The target is guanylate kinase from Lactobacillaceae.

Target sequence: MTTKRIFVITGPTGSGKTTVSHYLRSQYQIPQVITHTTRAPREGEVGGRDYYFETPASFVTKHYLEHVTYSGNQYGSSREGLAAAWERSPLISIVLDTAGAITYARELGEQAVVIYLEVADQEALIQRLTKRGDLPSRIKKRVASDEYLRDQALPVGLVGHAHVIVNDDWQATRRQLDELVTEYCQHDVVTKD

Starting binder sequence: MLEEELEDLYRRALEEFPDAEPIIEAFKQGDSNREAELELDRFFEEHGFSEEASKEFRRQIQS

Predicted complex (target, then binder):
């Protein structure tokens, strides 16, 4: 029996959080937690799939691990939402900003497996893109952004609580993700190719 | 909204929005997440795109 865990994917903008979340879902059927919002559904969104769409009154009835406000709307992940996801899978995931990840590490202890993504070698990436003749202005803007992100240190609240993965070689990143999932999955690792 | 504004939005997203390509692809596949959505929302706000262009962009990348 696999112990209930949540993979908390975090890191600076541009570190590949969405790519890692998709990998866990597609390769391991690790579903994302459905979070709550007070904003109205957009065209094509479905309650209970994309978000739990709340009113201001119903939003406050849930027990949040973290919540944020953006443009007058509230967003949050709740203990109820985690419980619902854990009924479907012992391993679940969520993408959060680093403040939310710190809260998860503190509140959930060993249940929270925090993955902090970094980009280690932006200069080599720029050289590869420049050699191929890719968009020069886009490369220039990416360099400035990545240099800023590279200067940001792992938040103090995550030191000793996060698995730091340098996301510059996707094959190496996948290998590290596979090792983490295998560590927390006790059954049927005899998956063949 | 004007087709020209939408084309400008796509061009500037590829130039100025970190992780634009994986985020757009995740929306197309129905595999997005809250942080990606909020990062996209901030991009629209910071660049002053019209609400009509922003709604049309979202509609196109979610189908």
């Amino acid at each position: 029996m696999t112990t209930k865990r949540i993979f908390v994917i975090t890191g600076p903008t541009g570190s590949g959080k969405t790519t890692v979340s998709h990998y866990l879902r597609s390769q391991y059927q690790i579903p994302q937690v459905i979070t709550h919002t007070t904003r109205a559904p957009r065209e094509g969104e479905v309650g209970g799939r994309d978000y739990y769409f709340e009113t201001p009154a119903s939003f406050v009835t849930k027990h949040y691990l973290e919540h944020v406000t953006y443009s007058g709307n509230q967003y949050g992940s709740s203990r109820e939402g985690l419980a619902a996801a854990w009924e479907r899978s012992p391993l679940i995931s969520i993408v959060l900003d680093t403040a939310g990840a710190i809260t998860y590490a503190r509140e959930l202890g060993e249940q929270a497996v925090v993955i902090y993504l970094e980009v280690a070698d932006q200069e080599a990436l720029i050289q590869r893109l420049t050699k191929r003749g890719d968009l020069p202005s886009r490369i220039k803007k990416r360099v400035a952004s990545d240099e800023y992100l590279r200067d940001q240190a792992l938040p103090v609240g995550l030191v000793g609580h996060a698995h730091v993965i340098v996301n510059d070689d996707w094959q190496a990143t996948r290998r590290q993700l596979d090792e983490l999932v295998t560590e927390y999955c006790q059954h049927d690792v005899v998956t063949k190719d | 909204m004007l087709e020209e504004e939408l084309e400008d939005l796509y061009r500037r997203a590829l130039e100025e929005f970190p992780d634009a390509e994986p985020i757009i692809e995740a929306f197309k596949q129905g595999d997005s997440n809250r942080e990606a959505e909020l990062e996209l929302d901030r991009f629209f706000e910071e660049h002053g795109f019209s609400e009509e262009a922003s709604k049309e962009f979202r509609r196109q990348i979610q189908s």

All structures and binding effects described here are computed predictions, not experimental measurements.

Q: The first step mutates Ser32 to Ala in a binder loop, where the serine makes a backbone hydrogen bond to target Gln32. Is the variant predicted to bind more strongly or more weakly than the starting design?

A: More strongly. Alanine keeps the bond, and binder Asp31 gains a backbone hydrogen bond to the same glutamine, while bonds from binder Asp19 to target Gly14 and binder Asp41 to target Tyr70 disappear. The serine hydroxyl seems dispensable, and alanine may settle the loop more favorably. This variant becomes the parent, the design on which further mutations are made.

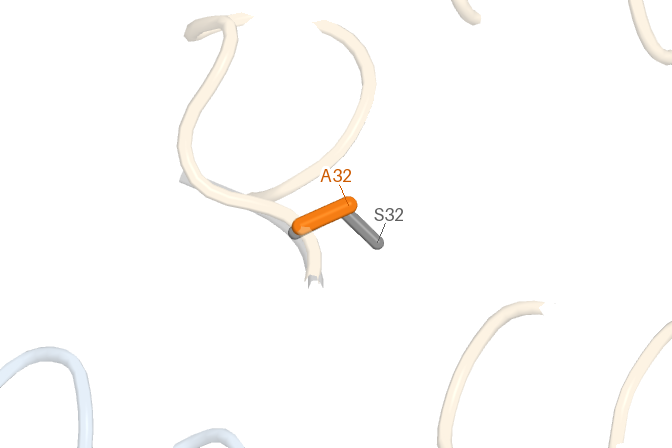
Ser32 to Ala, with the old side chain gray and the new one orange; target residues, blue in close-ups, are too distant to be drawn here. Dashes in these pictures mark polar contacts in a single prediction; the text counts only contacts that most of the models share.

Q: Glu37, in binder helix 3, forms salt bridges with target Arg39 and Arg42 and hydrogen bonds with target Tyr51 and Tyr75, close to the like-charged target Glu45. Does Glu37 to Leu help or hurt predicted binding?

A: It hurts greatly, and the binder can no longer be placed reliably on the target. Leucine has neither charge nor a hydrogen-bonding side chain, so it probably leaves the arginines and tyrosines short of a partner. The parent stays.

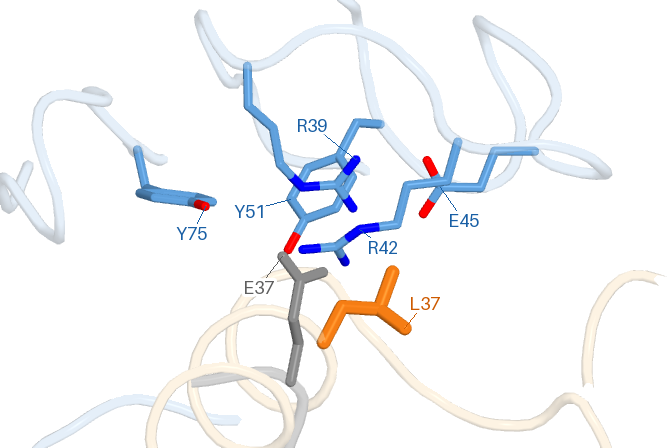
Glu37 to Leu, overlaid on the parent's pose, with target Arg39, Arg42, Glu45, Tyr51 and Tyr75.

Q: Glu37 to Trp replaces the same arginine-paired binder residue with a large aromatic one. Is it expected to enhance binding?

A: No, predicted binding falls sharply, and no dependable bound structure emerges. Tryptophan can stack against arginine, but that apparently cannot replace a negative charge here, and its bulk may not fit. The parent keeps Glu37.

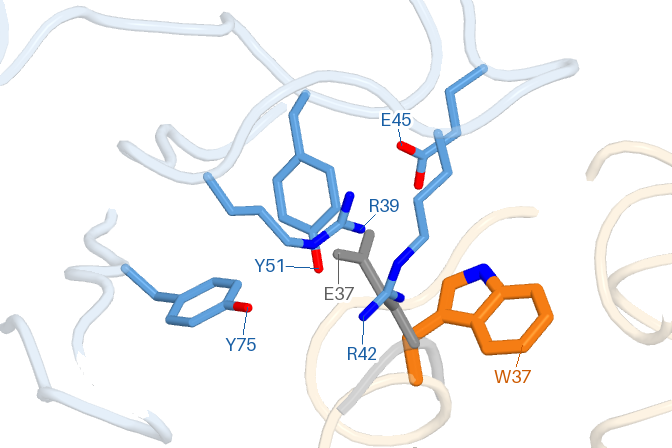
Glu37 to Trp, with target Arg39, Arg42, Glu45, Tyr51 and Tyr75.

Q: Binder loop residue Asp31 hydrogen-bonds to target His22 and Gln32 and lies against target Arg25 in a salt bridge. Does Asp31 to Pro weaken predicted binding?

A: Yes, by a wide margin, so it is dropped. Proline contacts only target His22, and the binder shifts, with its Pro18 and Asp19 losing their packing against the target's Thr13 and Gly14 loop. Lost polar bonds are a likely cause, perhaps compounded by proline's rigid backbone.

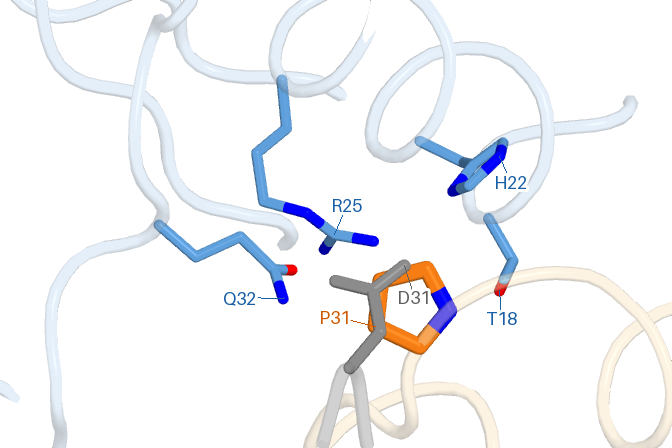
Asp31 to Pro, with target Thr18, His22, Arg25 and Gln32.

Q: Can I instead mutate binder Asp31 to Leu, beside the same target histidine, arginine and glutamine, and expect to keep binding?

A: No, predicted binding drops steeply. Leucine still rests against target Arg25 and retains the backbone bond to target Gln32, but the salt bridge and side-chain hydrogen bonds vanish. Together with proline, this suggests that the position depends on its carboxylate. Asp31 stays.

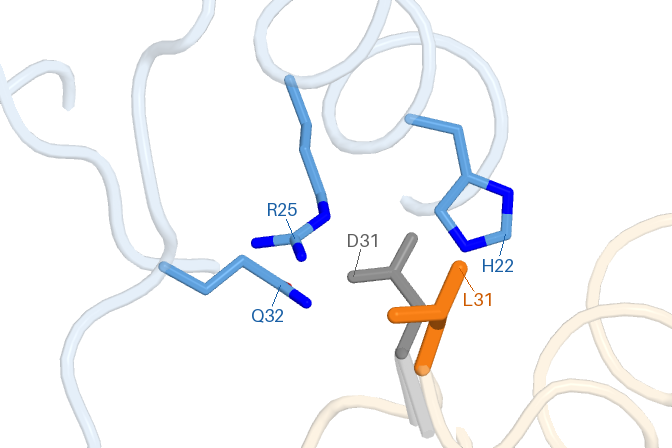
Asp31 to Leu, with target His22, Arg25 and Gln32.

Q: Arg58, in binder helix 4, lies against target Arg42, bringing positive charges together. Is the Arg58 to Glu variant predicted to be a stronger or weaker binder than the parent?

A: Much weaker, and it is discarded. Glutamate keeps the contact with target Arg42 and adds a salt bridge, while binder Phe17 now meets target Thr13. These favorable-looking contacts do not explain the loss.

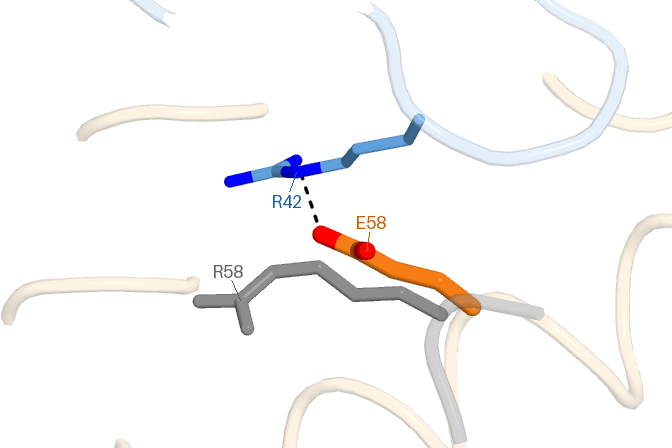
Arg58 to Glu, with the parent overlaid on the variant's pose, beside target Arg42.

Q: Glu35, in binder helix 3, sits against target Val95, Leu96 and Asp97, sharing the aspartate's negative charge. Does Glu35 to Lys help or hurt modelled binding?

A: It hurts badly, leaving the binder's position uncertain. Although lysine could in principle pair with the aspartate, target Lys17 is also nearby, so the site may be less welcoming to positive charge than one neighbor suggests. The parent is unchanged.

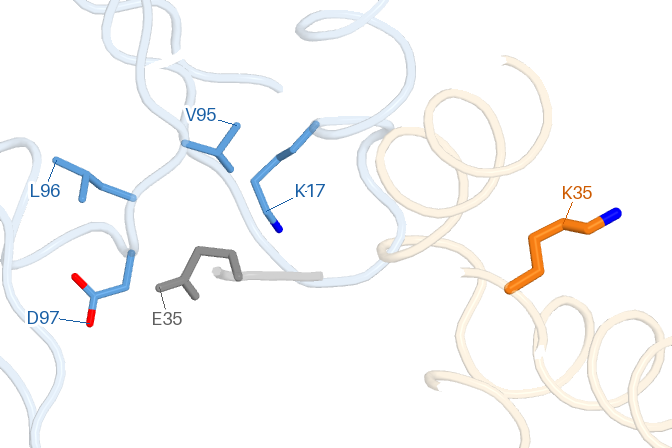
Glu35 to Lys, overlaid on the parent's pose, with target Lys17, Val95, Leu96 and Asp97.

Q: Glu39, in binder helix 3, touches and hydrogen-bonds to target Thr13 and forms a salt bridge with target Lys17. Does Glu39 to Asp enhance predicted binding?

A: No, it is about the same. The shorter acid only grazes both partners, which suggests that these close contacts contribute little or that a nearby negative charge is enough. The parent keeps Glu39.

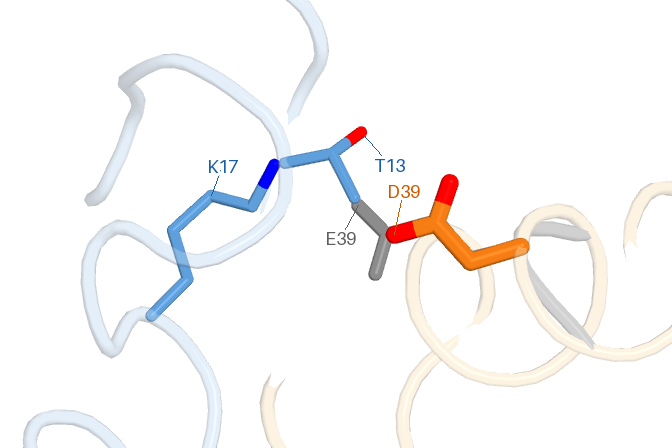
Glu39 to Asp, with the parent overlaid on the variant's pose, beside target Thr13 and Lys17.

Q: Binder loop residue Ala32 meets target Gln32 through a backbone hydrogen bond. Is Ala32 to His expected to make the binder weaker?

A: Yes, weaker, so alanine stays. The backbone bond survives and binder Asp41 regains its bond to target Tyr70, so the contacts offer no clear explanation. With alanine favored over both serine and histidine, the loop may prefer a small nonpolar side chain here.

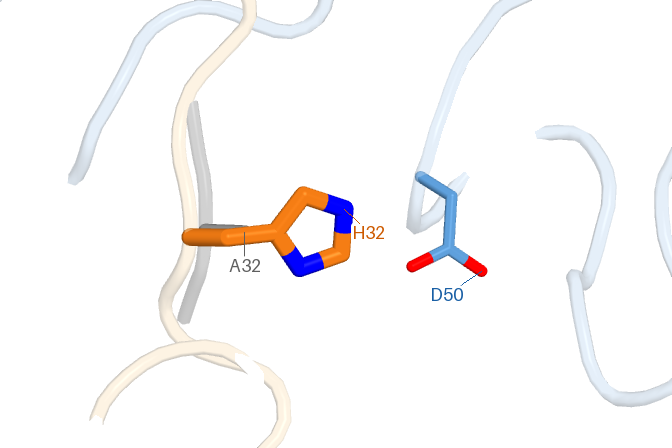
Ala32 to His, with target Asp50.

Q: Leu38, in binder helix 3, nestles against target Tyr70 and Tyr75. Going by the predictions, can I mutate Leu38 to Lys without losing binding?

A: No, a large drop is predicted, and no convincing complex forms. The tyrosine rings offer a largely nonpolar surface, where burying a charged amine is probably costly. Leu38 is retained.

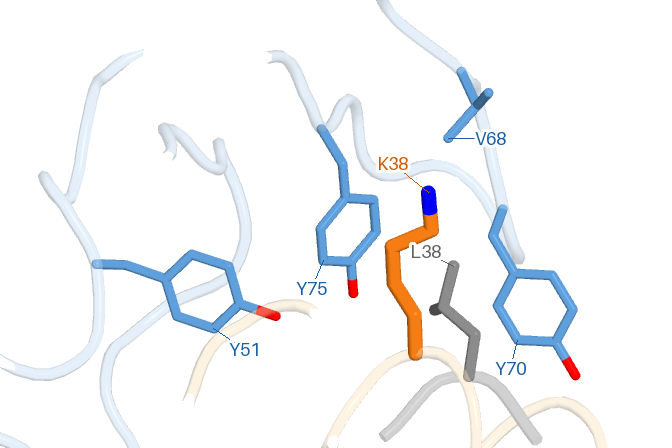
Leu38 to Lys, overlaid on the parent's pose, with target Tyr51, Val68, Tyr70 and Tyr75.

Q: Leu38 to Tyr puts an aromatic ring at the binder position facing those same tyrosines. Is this variant modelled as stronger or weaker than the parent?

A: Far weaker, and it is set aside. The binder docks differently, with its Tyr38 against target Tyr51 instead. Taken with lysine, this implies that both leucine's size and its nonpolar character matter.

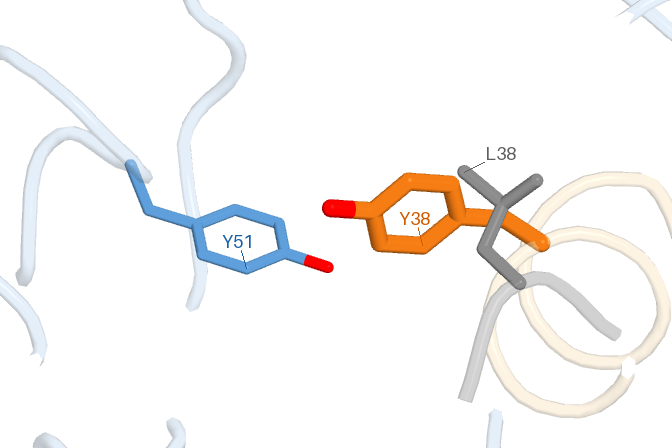
Leu38 to Tyr, with the parent overlaid on the variant's pose, beside target Tyr51.

Q: Binder Glu37 bridges target Arg39 and Arg42, hydrogen-bonds to target Tyr51 and Tyr75, and leans on that Tyr51. Does Glu37 to Asp help or hurt predicted binding?

A: It helps. Aspartate keeps the salt bridges and the hydrogen bond to target Tyr51, and remains near target Glu45. It gives up the tyrosine packing and the bond to target Tyr75. Unlike leucine and tryptophan it preserves the charge, and its shorter side chain may cost less flexibility on binding. The new parent carries Ala32 and Asp37.

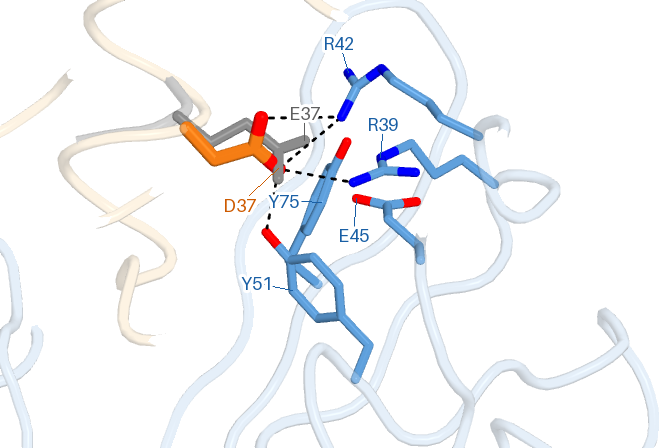
Glu37 to Asp, with target Arg39, Arg42, Glu45, Tyr51 and Tyr75.

Q: Binder Arg58 still lies alongside target Arg42. Is Arg58 to Phe, which swaps its charge for an aromatic ring, predicted to enhance binding?

A: No, it greatly reduces predicted binding, and the complex cannot be modelled with confidence. Since reversing and removing the charge both fare poorly, this arginine may have a role its contacts do not reveal, perhaps within the binder's own fold. It stays.

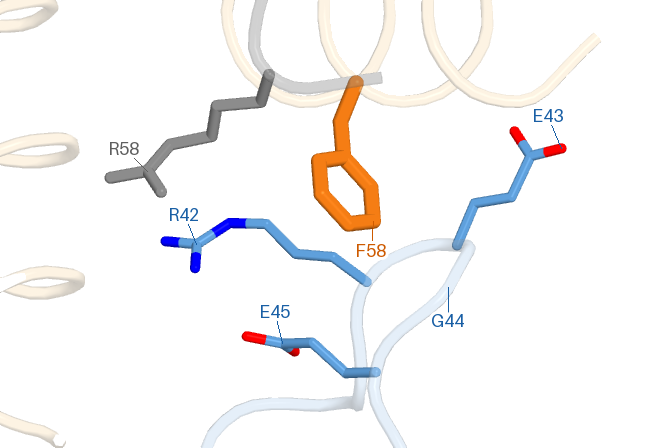
Arg58 to Phe, overlaid on the parent's pose, with target Arg42, Glu43, Gly44 and Glu45.

Q: Arg34, in binder helix 3, rests against target Tyr51 and Tyr75 and forms a salt bridge with target Glu66. Does Arg34 to Tyr weaken computed binding?

A: Yes, greatly, so it is not kept. Tyrosine contacts target Thr35, Glu66, Tyr75 and Leu96 and hydrogen-bonds to the glutamate, while binder Glu35 loses touch with target Leu96. The new packing apparently cannot make up for the lost charge pair.

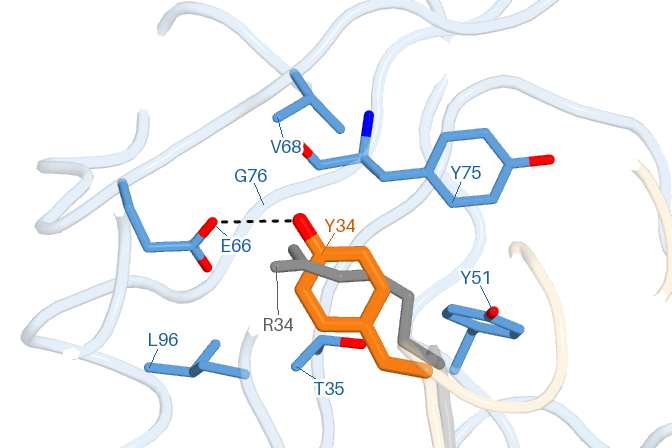
Arg34 to Tyr, with target Thr35, Tyr51, Glu66, Val68, Tyr75, Gly76 and Leu96.

Q: Can I mutate binder Arg34 to Pro, replacing that same partner of target Glu66 near the start of the helix, and expect binding to hold?

A: No, predicted binding falls heavily, with no trustworthy placement of the binder. Proline is often tolerated early in a helix, but like tyrosine it cannot form the salt bridge, and it probably lacks the reach to cover the target's tyrosines. Arg34 remains.

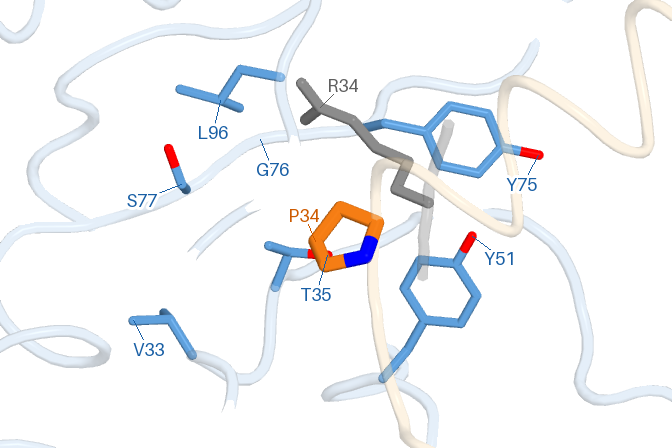
Arg34 to Pro, overlaid on the parent's pose, with target residues including Thr35, Tyr51, Tyr75 and Leu96.

Q: Binder loop residue Asn33 hydrogen-bonds to target Thr18 and touches target Val95. Is the Asn33 to Ser variant predicted to be stronger or weaker than the parent?

A: Neither; it is about on par and is not carried forward. Serine keeps the valine contact but loses the hydrogen bond, while binder Pro22 comes to rest against target Thr18. The bond may be dispensable, or the new contact may offset it.

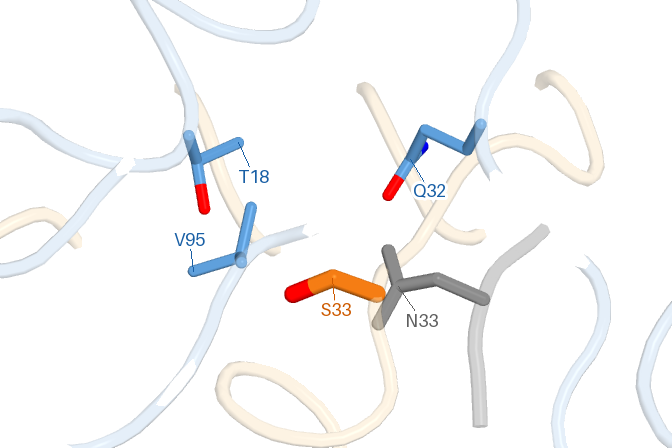
Asn33 to Ser, with target Thr18, Gln32 and Val95.

Q: Binder Glu35 lies along target Val95, Leu96 and Asp97. Does Glu35 to Arg help or hurt predicted binding?

A: It hurts severely, and the bound arrangement is left unresolved. Arginine and lysine together suggest that a long, positive side chain does not suit this spot, despite the neighboring target aspartate. The parent keeps Glu35.

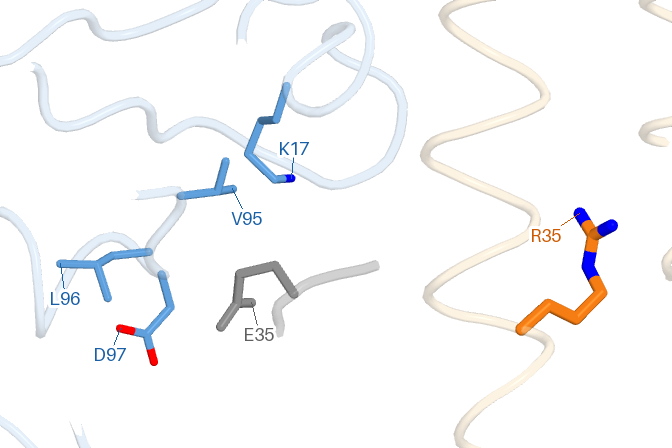
Glu35 to Arg, overlaid on the parent's pose, with target Lys17, Val95, Leu96 and Asp97.

Q: This step mutates Asn33 to Leu, at the binder loop position that contacts target Thr18 and Val95. Is it predicted to make the binder weaker?

A: Yes, much weaker, so Asn33 stays. Leucine leaves both partners for target Gln32, and binder Glu35 loses contact with target Leu96 and Asp97. Because serine is tolerated, the missing hydrogen bond alone is an unlikely cause; a bulkier nonpolar side chain probably disturbs the local fit.

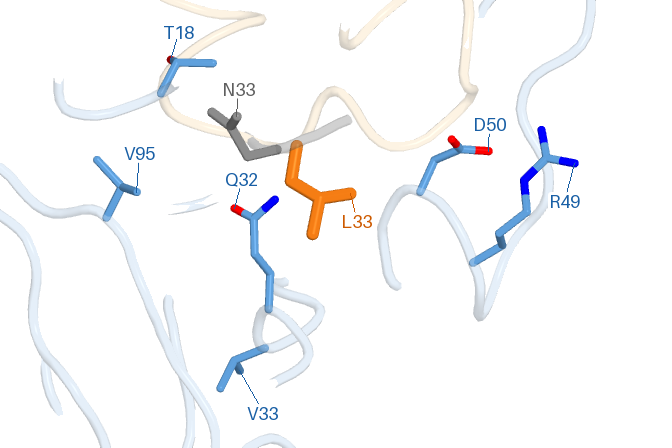
Asn33 to Leu, with target Thr18, Gln32, Val33, Arg49, Asp50 and Val95.

The best design overall carries Ser32 to Ala and Glu37 to Asp. It is predicted to bind far better than the starting design, and its interface is modelled with confidence.

Final binder sequence: MLEEELEDLYRRALEEFPDAEPIIEAFKQGDANREADLELDRFFEEHGFSEEASKEFRRQIQS

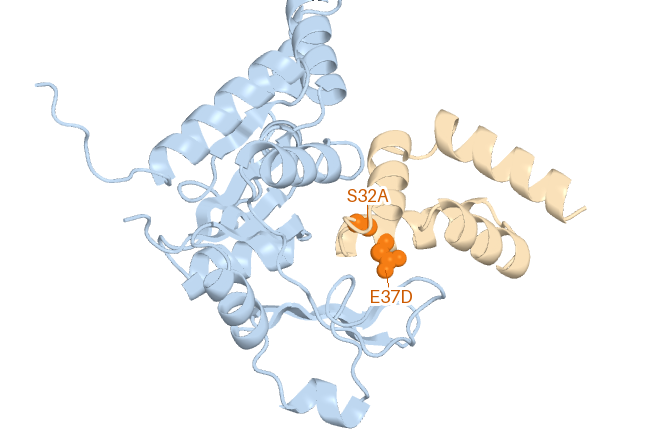
The whole final complex, with the target pale blue, the binder pale orange and the side chains that differ from the start as orange spheres.

The predictions favor an interface carried by binder helix 3 and the loop before it. Binder position 37 wants an acid facing target Arg39 and Arg42, with aspartate preferred to glutamate. Binder Asp31 suits target His22, Arg25 and Gln32, binder Arg34 pairs with target Glu66, and binder Leu38 supplies a moderately sized nonpolar side chain for target Tyr70 and Tyr75. In the binder loop, alanine is favored at 32 and a small polar residue, asparagine or serine, at 33. Either acid serves at binder position 39.

The predictions disfavor nonpolar replacements for the binder's acids at 31 and 37, loss of its arginine at 34, bulk at 32 or 33, and lysine or tyrosine at 38. They also favor keeping binder Glu35 and Arg58 even though each sits near a like charge on the target: reversing either charge costs a great deal of predicted binding.